Reshaping a minibinder for a Pediococcus head-tail connector protein

A helical methionine, touched by two binder helices at once, marks this site on the Pediococcus head-tail connector protein. The sequence shown may be a single domain of that protein.

Target: MVTVEDMQDYMAVDADTDKAVIQNLIDSAGVTIASMVSSTLSVDILSTQPLFNTAVRTLVDFWYFNRGNNGGTREYPAGFSEMINRIYALNSLTESGDENAN

Starting 77-residue minibinder: SEEFPRLAFIASNLREMEDVDVAGPVLELFRAFVEEYAEKVRSSGPSEEELRNVEEAERLLAEAERHYRELAARAAS

Computed backbone of the complex, before any changes:
């Protein structure tokens, strides 16, 4: 699970910098990415997956450093679509109940 | 390729969203993904099937944008 402290370390900002803002971005990123990769799995369950957590960090980093920039729809993380596609593929097998082999 | 089915999945989720604060960020990313997909396919000498997939993705984006506008209008009232 991505925490404010983890994001501050990742972004190289001080421990007391923008705690509430960063927490809100983490929460929003989690819900946003979950909505794109799974119809059934919660953020809590998805947060056990390293690739999901990487996607959350990537999106929070992007939002945090671009929060004042409205320069168009092309200002999104490079390679983020591929990362979402990969998370979707991994979780499609889980949602199908691959262990049940029905 | 596999990219179109994932775009269609996101569109289906957007269709069911009722929370503007969740739907807004998802729509913005979906728009960017569709635009990137369309540019990539169209610039690569695409087959007829690839063009149909792009056109369908663009239709799904337009539908999601209409849904979001309706949702946002209800939230503002």
């Amino acid at each position: 699970m991505v925490t404010v402290e983890d994001m501050q370390d990742y972004m190289a900002v001080d421990a007391d910098t923008d705690k509430a803002v960063i927490q809100n971005l983490i929460d929003s990123a989690g819900v946003t990415i979950a909505s794109m990769v799974s119809s059934t799995l919660s953020v809590d369950i998805l947060s056990t997956q390293p690739l999901f957590n990487t996607a959350v960090r990537t999106l929070v980093d992007f939002w945090y450093f671009n929060r004042g920039n409205n320069g168009g729809t092309r200002e999104y993380p490079a390679g983020f679509s591929e990362m979402i596609n990969r998370i979707y593929a991994l979780n499609s097998l889980t949602e199908s109940g691959d262990e049940n082999a029905n | 390729s596999e990219e179109f089915p994932r775009l269609a999945f996101i569109a289906s989720n957007l269709r069911e969203m009722e929370d503007v604060d969740v739907a807004g960020p998802v729509l913005e990313l979906f728009r960017a993904f569709v635009e990137e997909y369309a540019e990539k396919v169209r610039s690569s000498g695409p087959s007829e099937e690839e063009l149909r997939n792009v056109e369908e993705a663009e239709r799904l984006l337009a539908e999601a944008e209409r849904h979001y506008r309706e949702l946002a209008a209800r939230a503002a009232s």

That methionine is the target's M36. The binder meets it with F9 and I10 from helix 1 and with L29 and F33 from helix 2. However believable they seem, all structures and binding effects here are computed, not measured. Every swap is in the binder, and each mutant is compared with the baseline, the best design so far.

Q: What does F33A do in helix 2?

A: Predicted affinity decreases sharply. F33 rests against target M36, F80, S81 and I84, and alanine is probably too small to cover this mostly hydrophobic patch. The mutant cannot be placed reliably on the target.

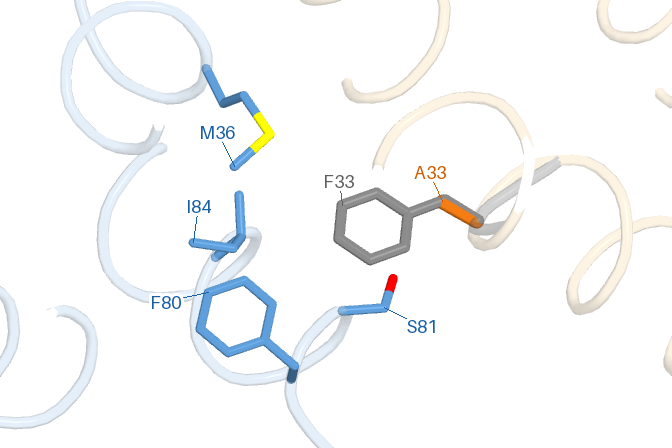
F33A overlaid on the earlier pose, with the old side chain gray, the new one orange and target M36, F80, S81 and I84 blue. In every panel, a dashed line is a polar contact in that particular model; the text follows the consensus of the predictions, so the two can differ.

Q: How does F9W+E36P fare?

A: It badly underperforms in silico, leaving the binding mode uncertain. Binder F9 lies along target M36 through S39 and Y88, while binder E36 only grazes target S81. Tryptophan may fit poorly and proline may distort helix 2, but their effects are mixed here.

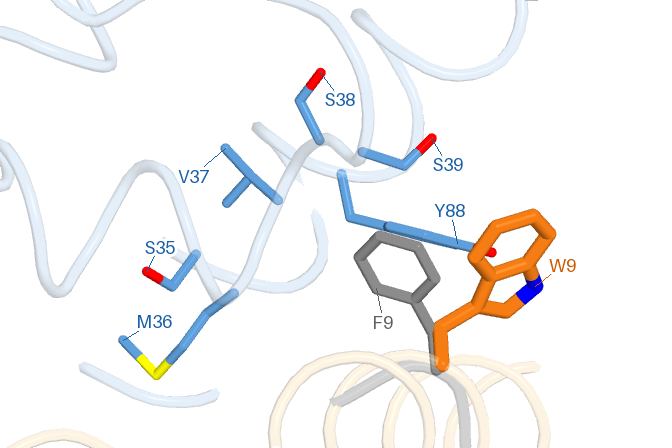
F9W overlaid on the earlier pose, beside target S35 through S39 and Y88.

Q: What about I10V+E39A?

A: Computed binding goes down, and no dependable complex emerges. Binder I10 touches target M36, whereas E39 in helix 2 has no lasting partner. The shorter valine may loosen the methionine contact, though neither swap is tested alone.

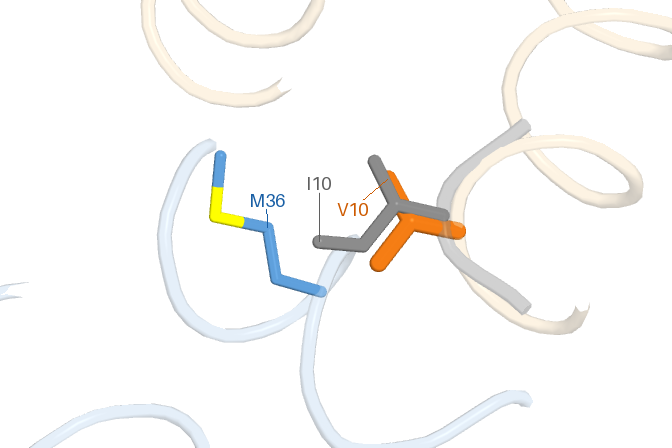
I10V beside target M36.

Q: What follows from E28Y+H67R?

A: Predicted affinity increases, and both swaps enter the baseline. In helix 2, E28 has no stable contact, but Y28 reaches target F62, plausibly adding aromatic packing. Position 67 in helix 3 stays off the target either way, although a contribution from it cannot be excluded.

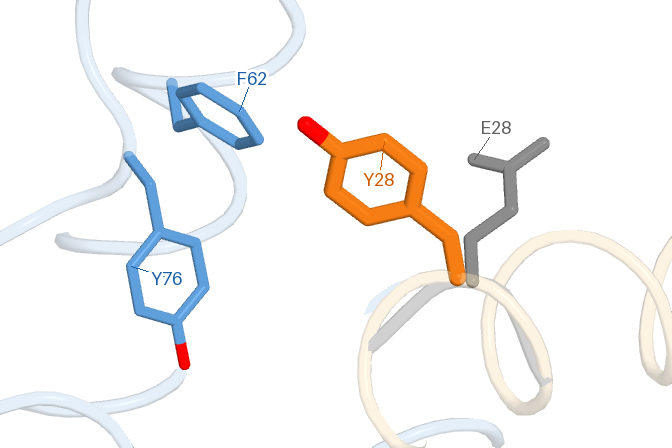
E28Y with target F62 and Y76.

Q: How does helix 1 respond to N13L?

A: The mutant is far inferior by the score. N13 hydrogen-bonds to the backbone of target S35, which leucine merely brushes, and binder F9 also loses target V37. A nonpolar side chain cannot supply that bond, which likely explains the drop.

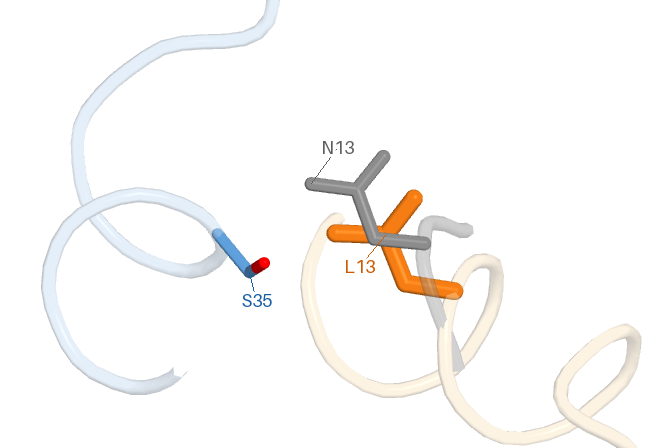
N13L next to target S35.

Q: What does F9W do alone?

A: It underperforms in silico. Tryptophan keeps target S38, S39 and Y88 but gives up M36 and V37, suggesting that the larger ring cannot settle where phenylalanine does.

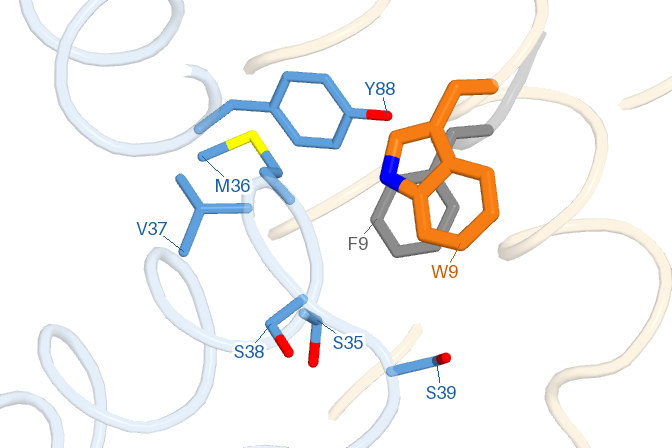
F9W against target S35 through S39 and Y88.

Q: And E3S+F9M, both in helix 1?

A: Predicted affinity decreases. Position 3 remains unengaged, and methionine keeps the same target neighbors as F9, perhaps fitting them less snugly than a flat ring. Elsewhere, binder N13 gains a hydrogen bond to the target's S38 backbone, V26 gains target S35, and Y28 trades target F62 for E75. Binder L29 and F33 lose target L59 and F80, respectively.

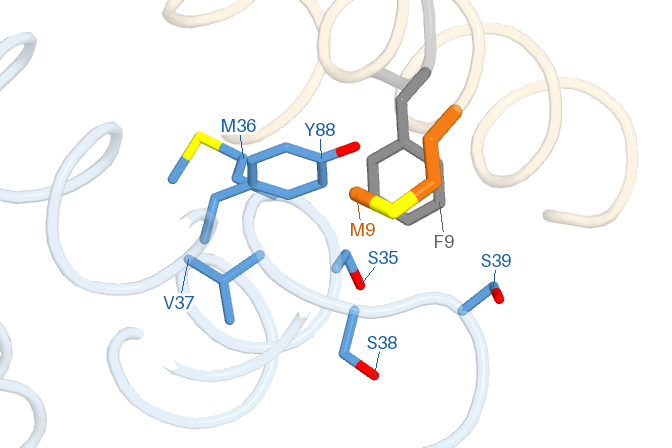
F9M with target S35 through S39 and Y88.

Q: What is the effect of Y28M?

A: Computed binding goes down. Methionine does not hold the tyrosine's contact with target F62, which points to a useful role for the ring. Binder E36 gains a hydrogen bond to target Y76, apparently without making up the difference.

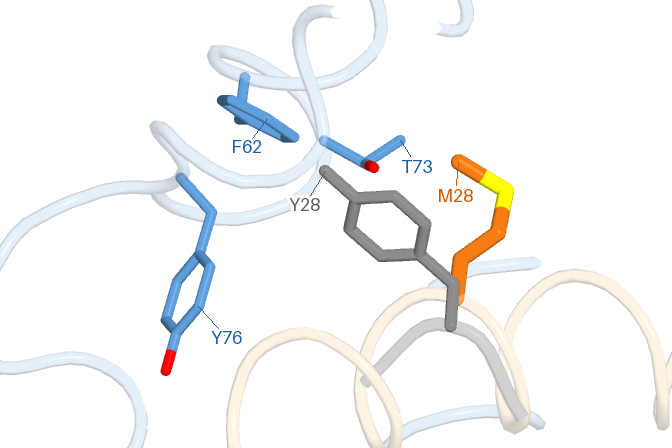
Y28M near target F62, T73 and Y76.

Q: What happens with F33Y?

A: Predicted affinity decreases steeply, and the binder has no trustworthy placement. Tyrosine adds only a hydroxyl to the ring that meets target M36, F80, S81 and I84. That group may crowd the patch or be costly to bury.

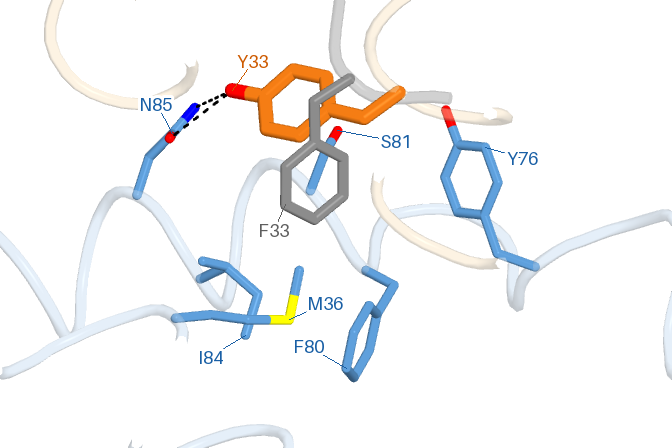
F33Y among target M36, Y76, F80, S81, I84 and N85.

Q: How does E3D+D21F compare?

A: By the score it is far inferior, with no convincing bound arrangement. Neither E3 in helix 1 nor D21 in helix 2 consistently touches the target, so the contacts do not explain this result.

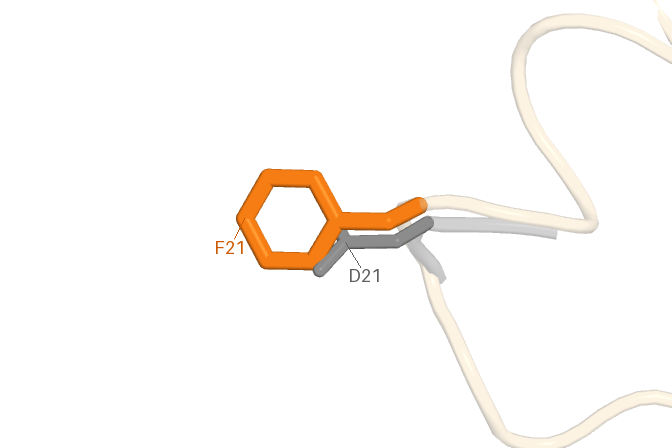
D21F, with no target residue near enough to draw.

Q: Where does N13E+L29V lead?

A: Computed binding goes down a long way, and the complex becomes uncertain. In the baseline, N13 bonds to the target's S35 backbone and L29 nestles against target M36, L59 and F80. Glutamate lacks asparagine's hydrogen-bond donor and valine has less reach than leucine, so either or both could be responsible.

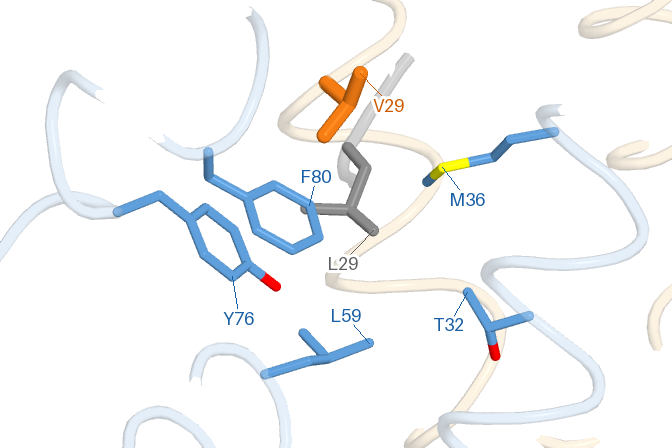
L29V with target T32, M36, L59, Y76 and F80.

Q: What does E3Q change?

A: This mutant underperforms in silico. Neither side chain holds on to the target. Binder Y28 loses target F62 while binder E36 gains a hydrogen bond to target Y76, but nothing at position 3 itself accounts for the outcome.

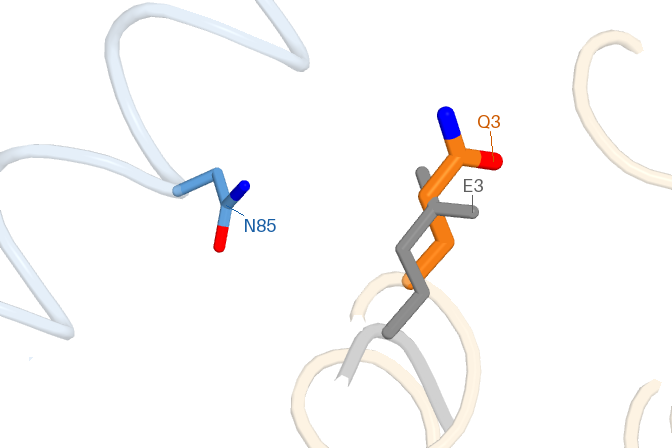
E3Q near target N85.

Q: How about F9L?

A: Predicted affinity decreases. Leucine retains target V37, S38 and Y88 but misses M36 and S39. Binder Y28 also loses target F62, while binder N13 and E36 gain hydrogen bonds to the target's S38 backbone and Y76, respectively. Together with the tryptophan and methionine mutants, this suggests that phenylalanine's shape matters beyond its hydrophobicity.

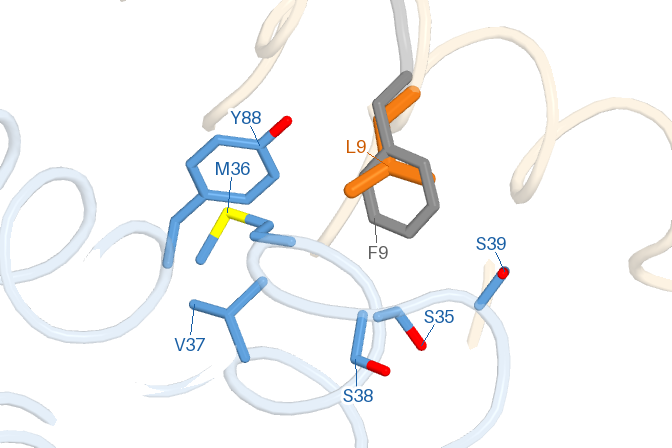
F9L beside target S35 through S39 and Y88.

Q: What comes of M17L+P25F?

A: It underperforms heavily in silico and finds no reliable position. M17, in a binder loop, skims target S35, and P25 in helix 2 sits against target W63. Compact proline may suit that tryptophan better than bulky phenylalanine does, but the loop swap could also matter.

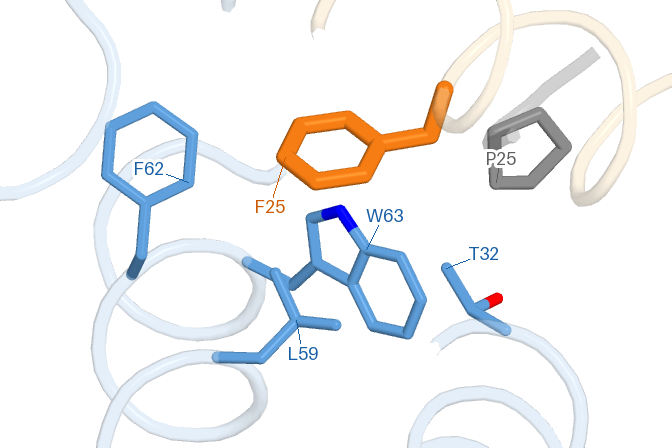
P25F with target T32, L59, F62 and W63.

Q: What does R6N do in helix 1?

A: Computed binding goes up, making this the new baseline. Arginine leans on target N85 and Y88, whereas asparagine keeps Y88 and hydrogen-bonds to the target's M36 backbone. Further hydrogen bonds link the binder's E2 backbone to target N85, and the binder's E36 and A32 backbone to target Y76. The short amide may let the surfaces settle closer.

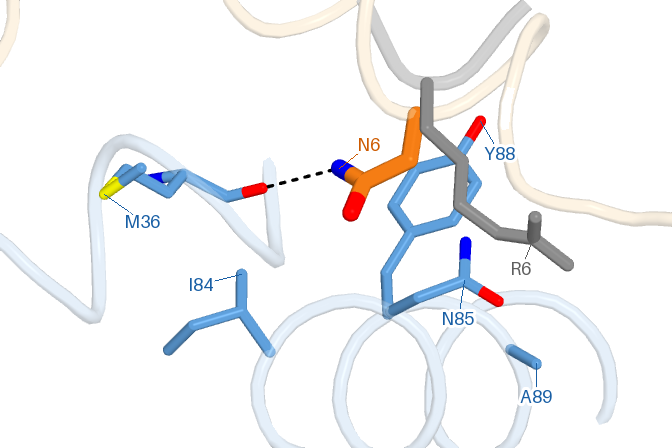
R6N among target M36, I84, N85, Y88 and A89.

Q: And E2P, in the loop before helix 1?

A: It is superior by the score and is kept. E2 touches target A89 and bonds through its backbone to target N85, while proline only grazes N85. The bond from binder A32 to target Y76 also disappears. These losses do not explain the gain, though proline might steady the start of the helix.

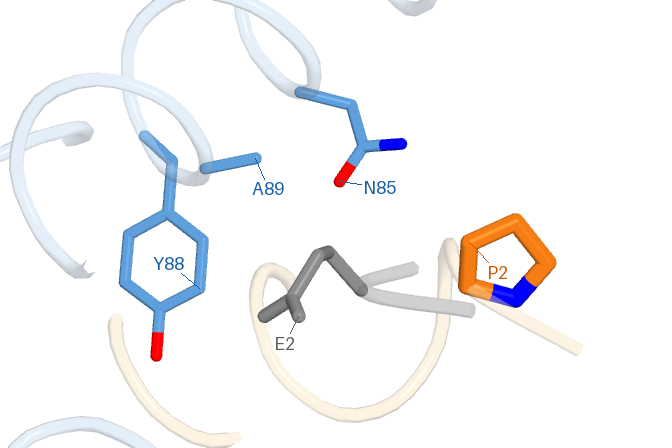
E2P near target N85, Y88 and A89.

The best design overall is E2P+R6N+E28Y+H67R, which far outperforms the start in silico and has a confidently predicted interface.

Final sequence: SPEFPNLAFIASNLREMEDVDVAGPVLYLFRAFVEEYAEKVRSSGPSEEELRNVEEAERLLAEAERRYRELAARAAS

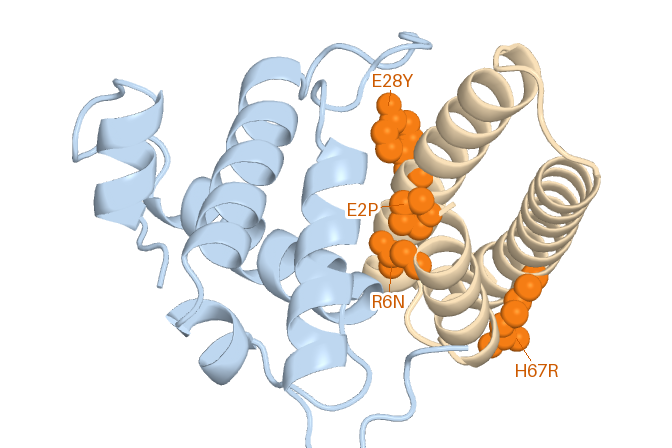
The final complex, with the target pale blue, the binder pale orange and side chains that differ from the start as orange spheres.

For this target, the predictions favor closely fitted hydrophobic side chains around M36. On the binder, that means phenylalanine at 9, extending to target V37 and Y88, and phenylalanine at 33, against target F80 and I84. Binder I10 and L29 complete this cluster and P25 meets target W63, though the case for keeping these rests on paired swaps.

Around that core, the predictions favor asparagines at binder positions 6 and 13. In the final model, the first bonds to the target backbone at M36 and N85, and the second at S35. Binder E36 adds hydrogen bonds to target Y76 and S81. Tyrosine is preferred at 28, where it ends up against target E75 rather than F62, and proline at 2 despite its scant contact. The swaps to avoid are those that shrink F33 or give it a hydroxyl, reshape F9, remove the ring of Y28 or take away the hydrogen-bond donor of N13.